Minibinder substitutions against an Acetobacteraceae ImmA/IrrE family metallo-endopeptidase

The binder covers a surface of this ImmA/IrrE family metallo-endopeptidase where exposed loops, carrying several hydrophobic side chains, lie beside a more polar helical patch. It has 76 residues and meets the target with its second and third helices. Every structure and every effect on binding described here is computed, not measured.

Target sequence: MDQMSRTQDLTFAPDRPVLVKPLRASREAVEAAADALGARLGFAPGEKLEEAVARLGGRIHRGGPNLWFRNQRLSFLADAPDRFELHLLGIATPARARLDLAHELGHFVLHDLALRREHGEGIRTAAPSMVSPHDAEGQRADLEAFWFAHQILMPAAAFREAWADGARDISAEDRLHRMATRFGVPMRSAEVRAEFLGLETSQQAA

Starting binder: NKDEKLKKEFKKAEKEGIEKMKKKKKITMEEFWELIEDSLSDVFKKPGSERGLQIYDDLLDDFIKQFKKVFFKLNK

Structure prediction before any mutation:
């Protein structure tokens, strides 16, 4: 049955989705939510996210077909509090896919829940894969999902411990590559995390 | 030298893809995502190492960011 493929425009759906909006919580509150989810799922840093997503009622799609709403590609769509789908780029590496999964899980945990508390559990919710730089609301929601993703994939205590454990007179670049491998994230993400945590990333770089 | 080759391939694909986007003036979001995938189809070869995958990830992030920047300038 190939009619109604996943490449469809939801603009004309009878129960059109509500687009996510920012929680406007502090970074610390978002990070606490990420820690709470990790604890409830028994999720350890470096582990695959796919099983956790499935336990929450999610399905993962890589590459096409795409979902569209108001000329926007959707990366997240939830039909119910326990039924959602995440849409990843087909050209992503495993580490990039893991980061993107955690980002969209952030929308599920933070933004889907908040919208259902406001509008009722019977709504559909969605997040676009790309937010205009002129959409301040969407940009803040993405920032919150970014905070969530970094915390759940790279919890501060685990990251600091691994950073210290790997200090054996190697370059800052090689140290970051090892961190990226250990936590299953892009190297740029590990670098941003180290900087946020105040870890020395430039020693011996020159 | 595989790392430098990958970087050069990404820079070439980025330049060519942005030129195609500018030539069309204004493209839809669907055309934008198709252009990203088409631009990288020849570059998306399995890197031979974990380090190569990590370089690919960073280059992909920069590639998408640059394409988004141009897209929104052209469609404003």
């Amino acid at each position: 049955m190939d009619q109604m493929s996943r490449t469809q425009d939801l603009t004309f759906a009878p129960d059109r989705p509500v687009l996510v909006k920012p929680l406007r919580a502090s970074r610390e509150a978002v990070e606490a939510a990420a820690d709470a989810l990790g604890a409830r799922l028994g999720f350890a840093p470096g582990e695959k996210l796919e099983e956790a997503v499935a336990r929450l009622g999610g399905r993962i799609h890589r590459g096409g077909p795409n979902l569209w709403f108001r000329n926007q590609r959707l990366s997240f769509l939830a039909d119910a509090p326990d039924r959602f789908e995440l849409h990843l780029l087909g050209i992503a590496t495993p580490a990039r896919a893991r980061l993107d999964l955690a980002h969209e899980l952030g929308h599920f945990v933070l933004h889907d829940l908040a919208l259902r508390r406001e509008h009722g559990e019977g709504i559909r919710t969605a997040a676009p894969s790309m937010v205009s730089p002129h959409d301040a609301e969407g940009q803040r929601a993405d920032l919150e999902a970014f905070w969530f993703a970094h915390q759940i994939l790279m919890p501060a205590a685990a990251f600091r411990e691994a950073w210290a454990d790997g200090a054996r007179d190697i370059s800052a670049e090689d140290r970051l590559h090892r961190m990226a491998t250990r936590f299953g994230v892009p190297m740029r993400s590990a670098e941003v995390r180290a900087e946020f945590l105040g870890l020395e990333t430039s020693q011996q770089a020159a | 030298n595989k790392d430098e080759k990958l970087k050069k391939e990404f820079k070439k694909a980025e330049k060519e893809g942005i030129e195609k986007m500018k030539k069309k003036k204004k493209i839809t979001m669907e055309e934008f995502w198709e252009l990203i995938e088409d631009s990288l189809s020849d570059v998306f070869k399995k890197p031979g190492s974990e380090r190569g995958l990590q370089i690919y990830d960073d280059l992909l992030d920069d590639f998408i960011k640059q394409f988004k920047k141009v897209f929104f300038k052209l469609n404003k």

Each design modifies the incumbent, the best binder so far, and is compared with it. Substitutions always refer to the binder.

Design 1. K45->G replaces a helix 2 lysine with no steady target contact. This form is predicted to grip the target less tightly. G45 makes no contact either, and binder R51 loses its hydrogen bond to target H177. Glycine may loosen the helix.

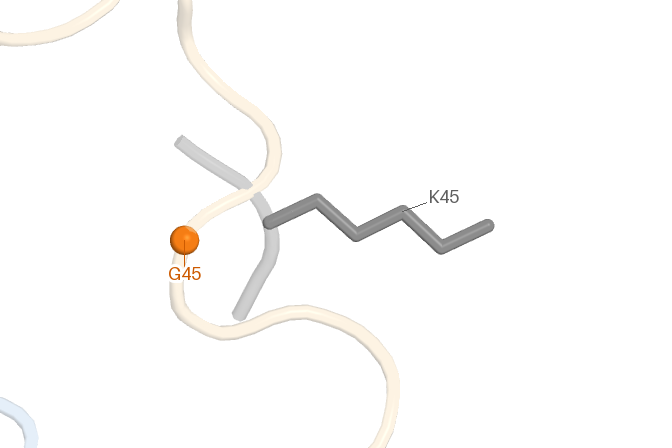
K45->G, with no target residue near enough to draw; close-ups show old side chains in gray, new ones in orange and target residues in blue. These views use one predicted model apiece and draw its polar contacts as dashes; a bond that most other predictions lack is treated as absent in the text.

Design 2. F44->W enlarges a helix 2 ring that rests against target I91. The modeled substitution appears to leave binding about the same, and F44 stays. W44 has no steady contact, suggesting that this particular touch contributes little.

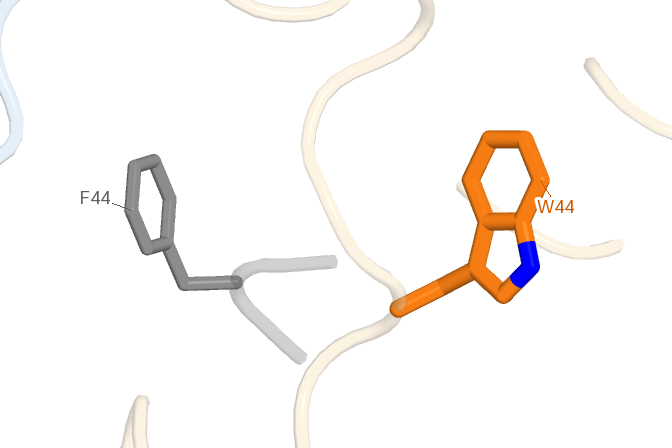
F44->W, with the old binder laid onto the new pose and no target residue near enough to draw.

Design 3. F71->Y adds a hydroxyl to a helix 3 ring lying against target M130. The variant gains predicted affinity and becomes the incumbent. Y71 keeps the M130 contact and adds none, so the contacts do not explain the gain.

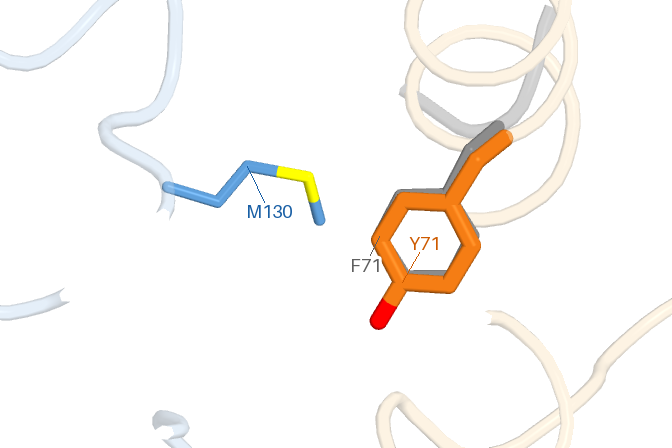
F71->Y beside target M130.

Design 4. S41->K/L60->F/F67->D changes S41 in helix 2 and F67 in helix 3, neither in steady contact, and L60 in helix 3, which touches target I91. This form is expected to grip far less tightly. It cannot be placed reliably on the target. Replacing a hydrophobic ring with a charge could disturb the fold, but the three effects cannot be separated.

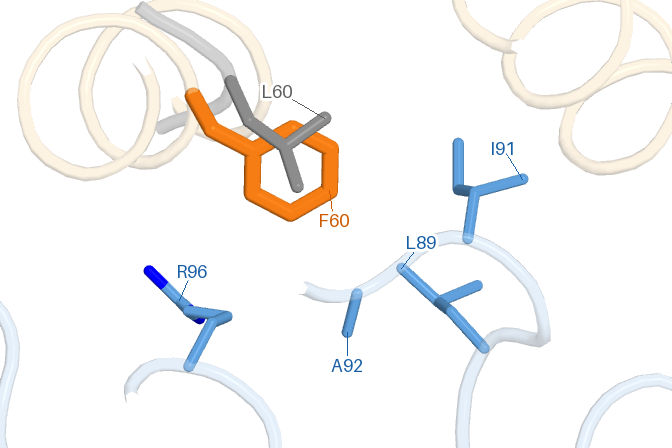
L60->F near target L89, I91, A92 and R96.

Design 5. Y71->K puts a flexible, charged chain in place of the ring against target M130. In the model, it appears to impair binding severely. K71 has no steady contact, and binder R51 and Q54 lose some of their hold on target H177, despite a few gains elsewhere. An aromatic ring probably suits the neighboring methionine better.

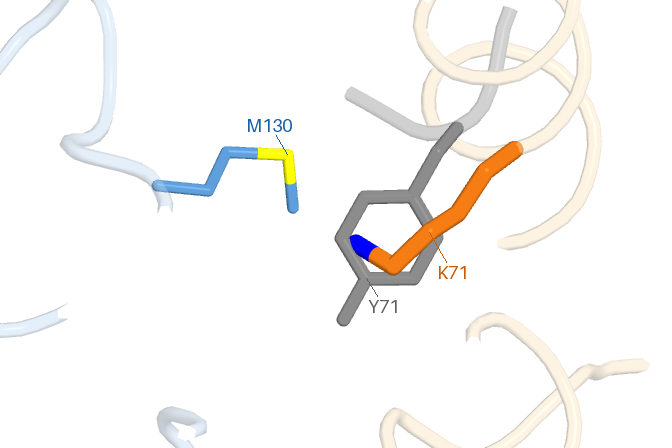
Y71->K beside target M130.

Design 6. M29->L/E50->N/L60->F alters three contacts: M29 in helix 2 with target W68, Q72, R73 and M130, E50 in helix 3 with T181, and L60 with I91. The variant loses much of its predicted affinity. L29 gains target N71 but gives up W68 and R73, N50 keeps the hydrogen bond to T181, and F60 touches L89 as well as I91. Both designs containing F60 fare badly, though neither isolates it.

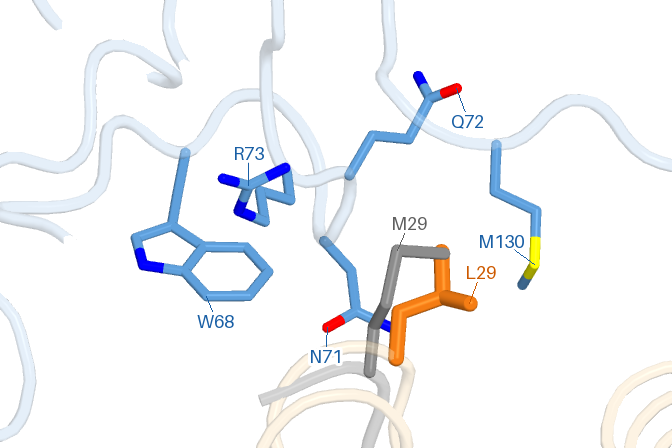
M29->L among target W68, N71, Q72, R73 and M130.

Design 7. F32->P replaces a helix 2 ring that touches target M130. This form has a weaker computed grip. P32 still reaches M130, while binder Y71 no longer does. Proline lacks the backbone NH that a helix uses for hydrogen bonding, so local distortion is a plausible cause.

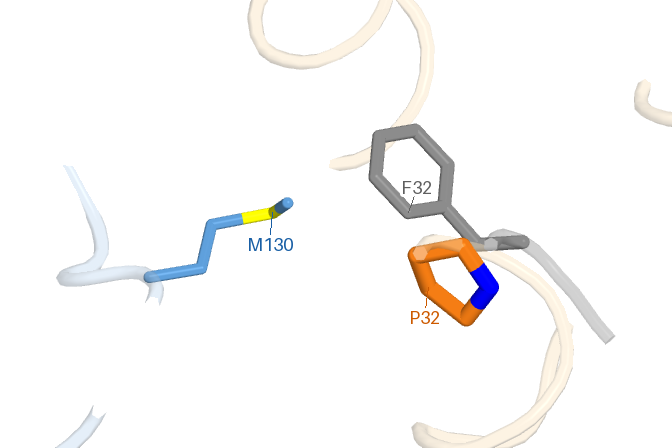
F32->P beside target M130.

Design 8. Y56->F removes the hydroxyl from a helix 3 tyrosine that hydrogen-bonds to the backbone of target I91 and leans on T93. The modeled change appears to impair binding. F56 keeps the T93 contact, but the hydrogen bond is gone and binder L40 leaves I91. The hydroxyl likely pins this target loop in place.

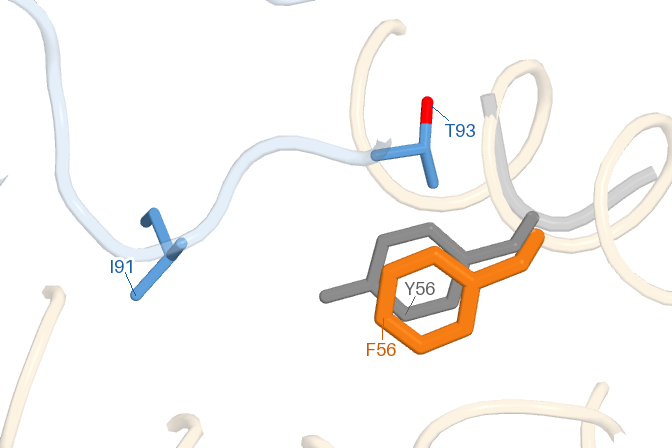
Y56->F near target I91 and T93.

Design 9. F72->A trims a ring near the end of helix 3 that lies across target M130, S132 and P133. Predicted affinity drops sharply. No dependable bound arrangement emerges, which suggests that the ring anchors this end of the binder and that a methyl group covers too little of the loop.

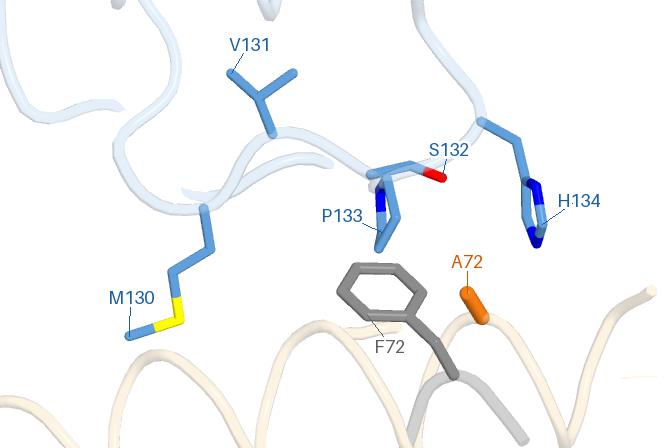
F72->A beside the target loop from M130 to H134.

Design 10. Q54->P replaces a helix 3 glutamine that hydrogen-bonds to target T181 and to both the side chain and backbone of H177. This form is predicted to grip far less tightly. P54 touches H177 and M187 without any of those bonds, and binder Y56 loses its bond to target I91. Lost polar contacts and a strained helix probably both contribute.

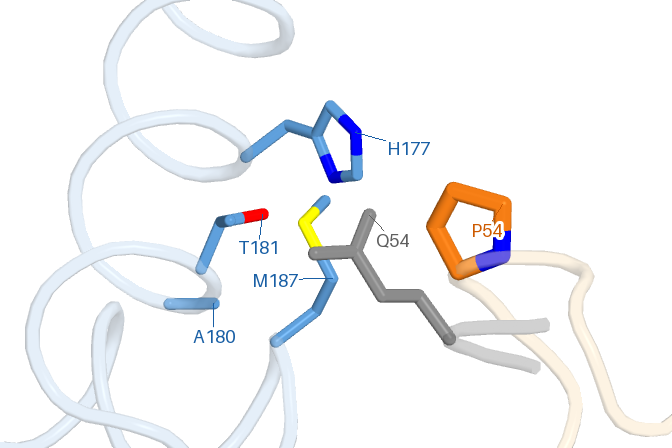
Q54->P near target H177, A180, T181 and M187.

Design 11. E30->S/F32->L/L53->V changes E30, in helix 2 against target W68, F32, against M130, and L53, a helix 3 residue that only grazes T93. Modeled together, they appear to impair binding. All three new side chains touch the same partners, V53 more fully, while binder Y71 leaves M130. Serine and valine favor helices less than the residues they replace, which may matter, but no single cause stands out.

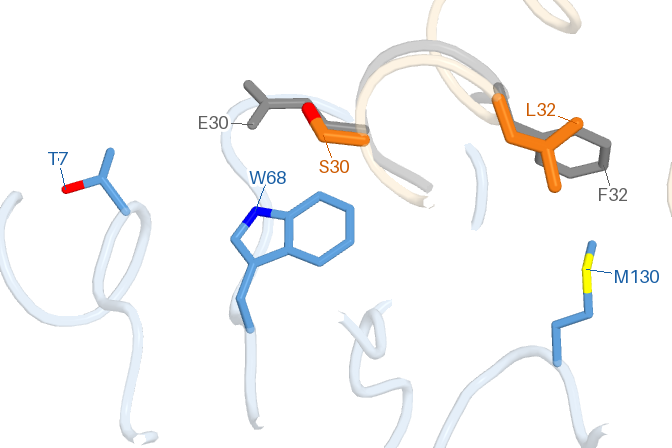
E30->S and F32->L near target T7, W68 and M130.

Design 12. K12->E/R51->E/Q54->E makes three positions acidic. K12 in helix 1 has no steady contact, R51 in helix 3 forms a salt bridge with target D174 and touches H177, and Q54 bonds to H177 and T181. The variant suffers a large loss of predicted affinity, and its position on the target becomes uncertain. E51 would plausibly be repelled by target E173 and D174, and E54 cannot donate side-chain hydrogen bonds, though neither is tested alone.

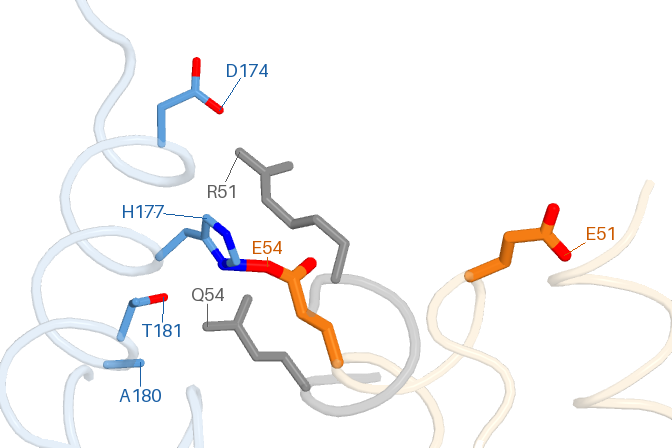
R51->E and Q54->E near target D174, H177, A180 and T181.

Design 13. L53->K swaps the leucine grazing target T93 for a charged residue. This form is expected to grip more tightly and becomes the incumbent. K53 also only brushes T93, so contacts offer no explanation. Lysine may suit a partly exposed position while still favoring a helix.

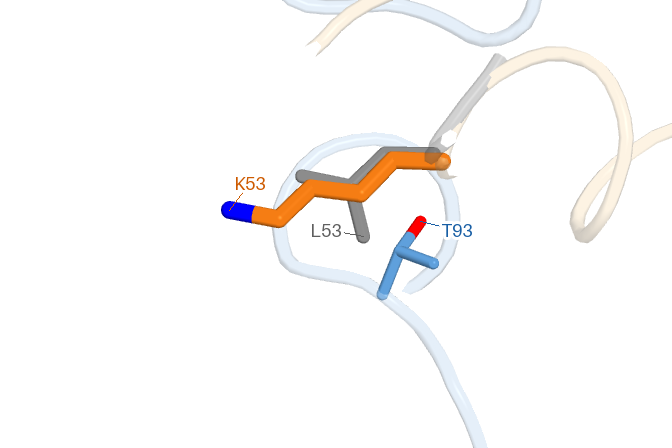
L53->K beside target T93.

Design 14. D62->E lengthens a helix 3 acid that forms a salt bridge with target R188. In the model, this appears to impair binding. E62 has no steady contact, and binder D61 also loses its bridge to R188. With the charge unchanged, side-chain reach seems to be what matters.

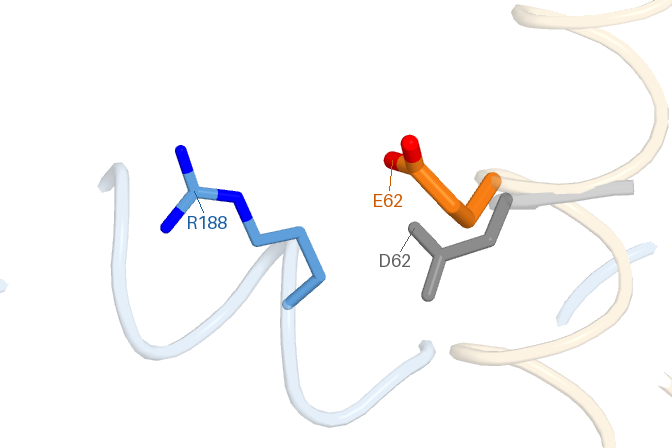
D62->E near target R188.

Design 15. E30->K/F32->A/E50->N changes the residues touching target W68 and M130, plus E50, now only skimming H177 and T181. The variant gains predicted affinity and becomes the incumbent. K30 stays against W68, A32 has no steady contact, and N50 hydrogen-bonds to T181. Binder M29 and E37 gain hydrogen bonds to target N71 and N66, and W33 shifts from R73 to I91, while binder Y71 and F72 leave M130. A resettled helix 2 may explain the gain, but no one substitution can be credited; N50 also appears in design 6.

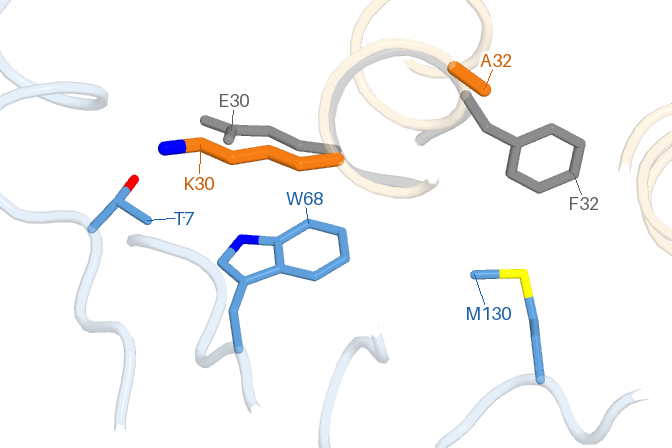
E30->K and F32->A near target T7, W68 and M130.

Design 16. Q54->D puts a shorter, charged side chain in place of the glutamine that bonds to target H177 and T181 and touches M187. The computed grip is far weaker. D54 keeps only the M187 contact. As with proline and glutamate here, the loss of glutamine's neutral amide is a likely cause.

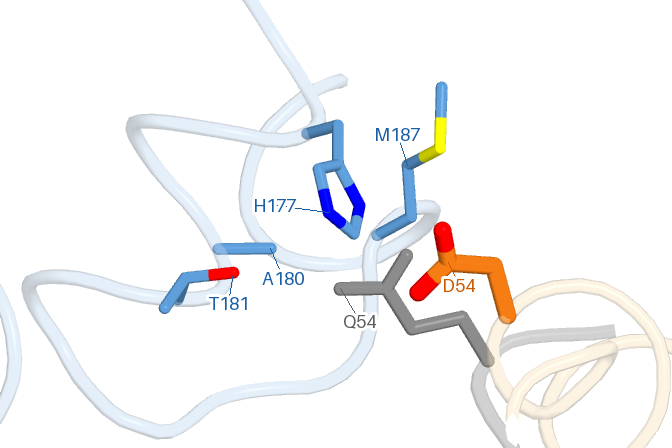
Q54->D near target H177, A180, T181 and M187.

The best overall is design 15, which carries E30->K/F32->A/E50->N/L53->K/F71->Y. It is predicted to bind far better than the starting binder, with a confidently modeled interface.

Final binder: NKDEKLKKEFKKAEKEGIEKMKKKKKITMKEAWELIEDSLSDVFKKPGSNRGKQIYDDLLDDFIKQFKKVYFKLNK

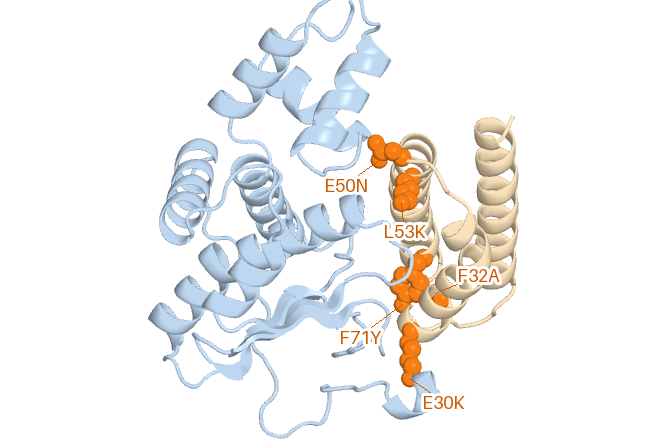
The whole final complex, with the target in pale blue, the binder in pale orange and side chains that differ from the start as orange spheres.

Against the target's loops, the predictions favor a large ring at binder position 72, over S132 and P133, and tyrosine at 56, bonding to the I91 backbone. Binder position 71 does best with tyrosine, which in the final model hydrogen-bonds to target N71. Binder M29, W33 and L60 supply further hydrophobic contact, though their individual contributions are untested, and position 32 does not need a ring.

Against the helical patch, the predictions favor glutamine at binder position 54 for target H177 and T181, aspartate at 62 for R188, and lysine over leucine at 53. Less directly, they support keeping binder R51 opposite the target's acidic E173 and D174. They disfavor glycine or proline at the helical positions tried, acids at 54, lysine at 71, and trimming away the ring at 72 or the hydroxyl at 56.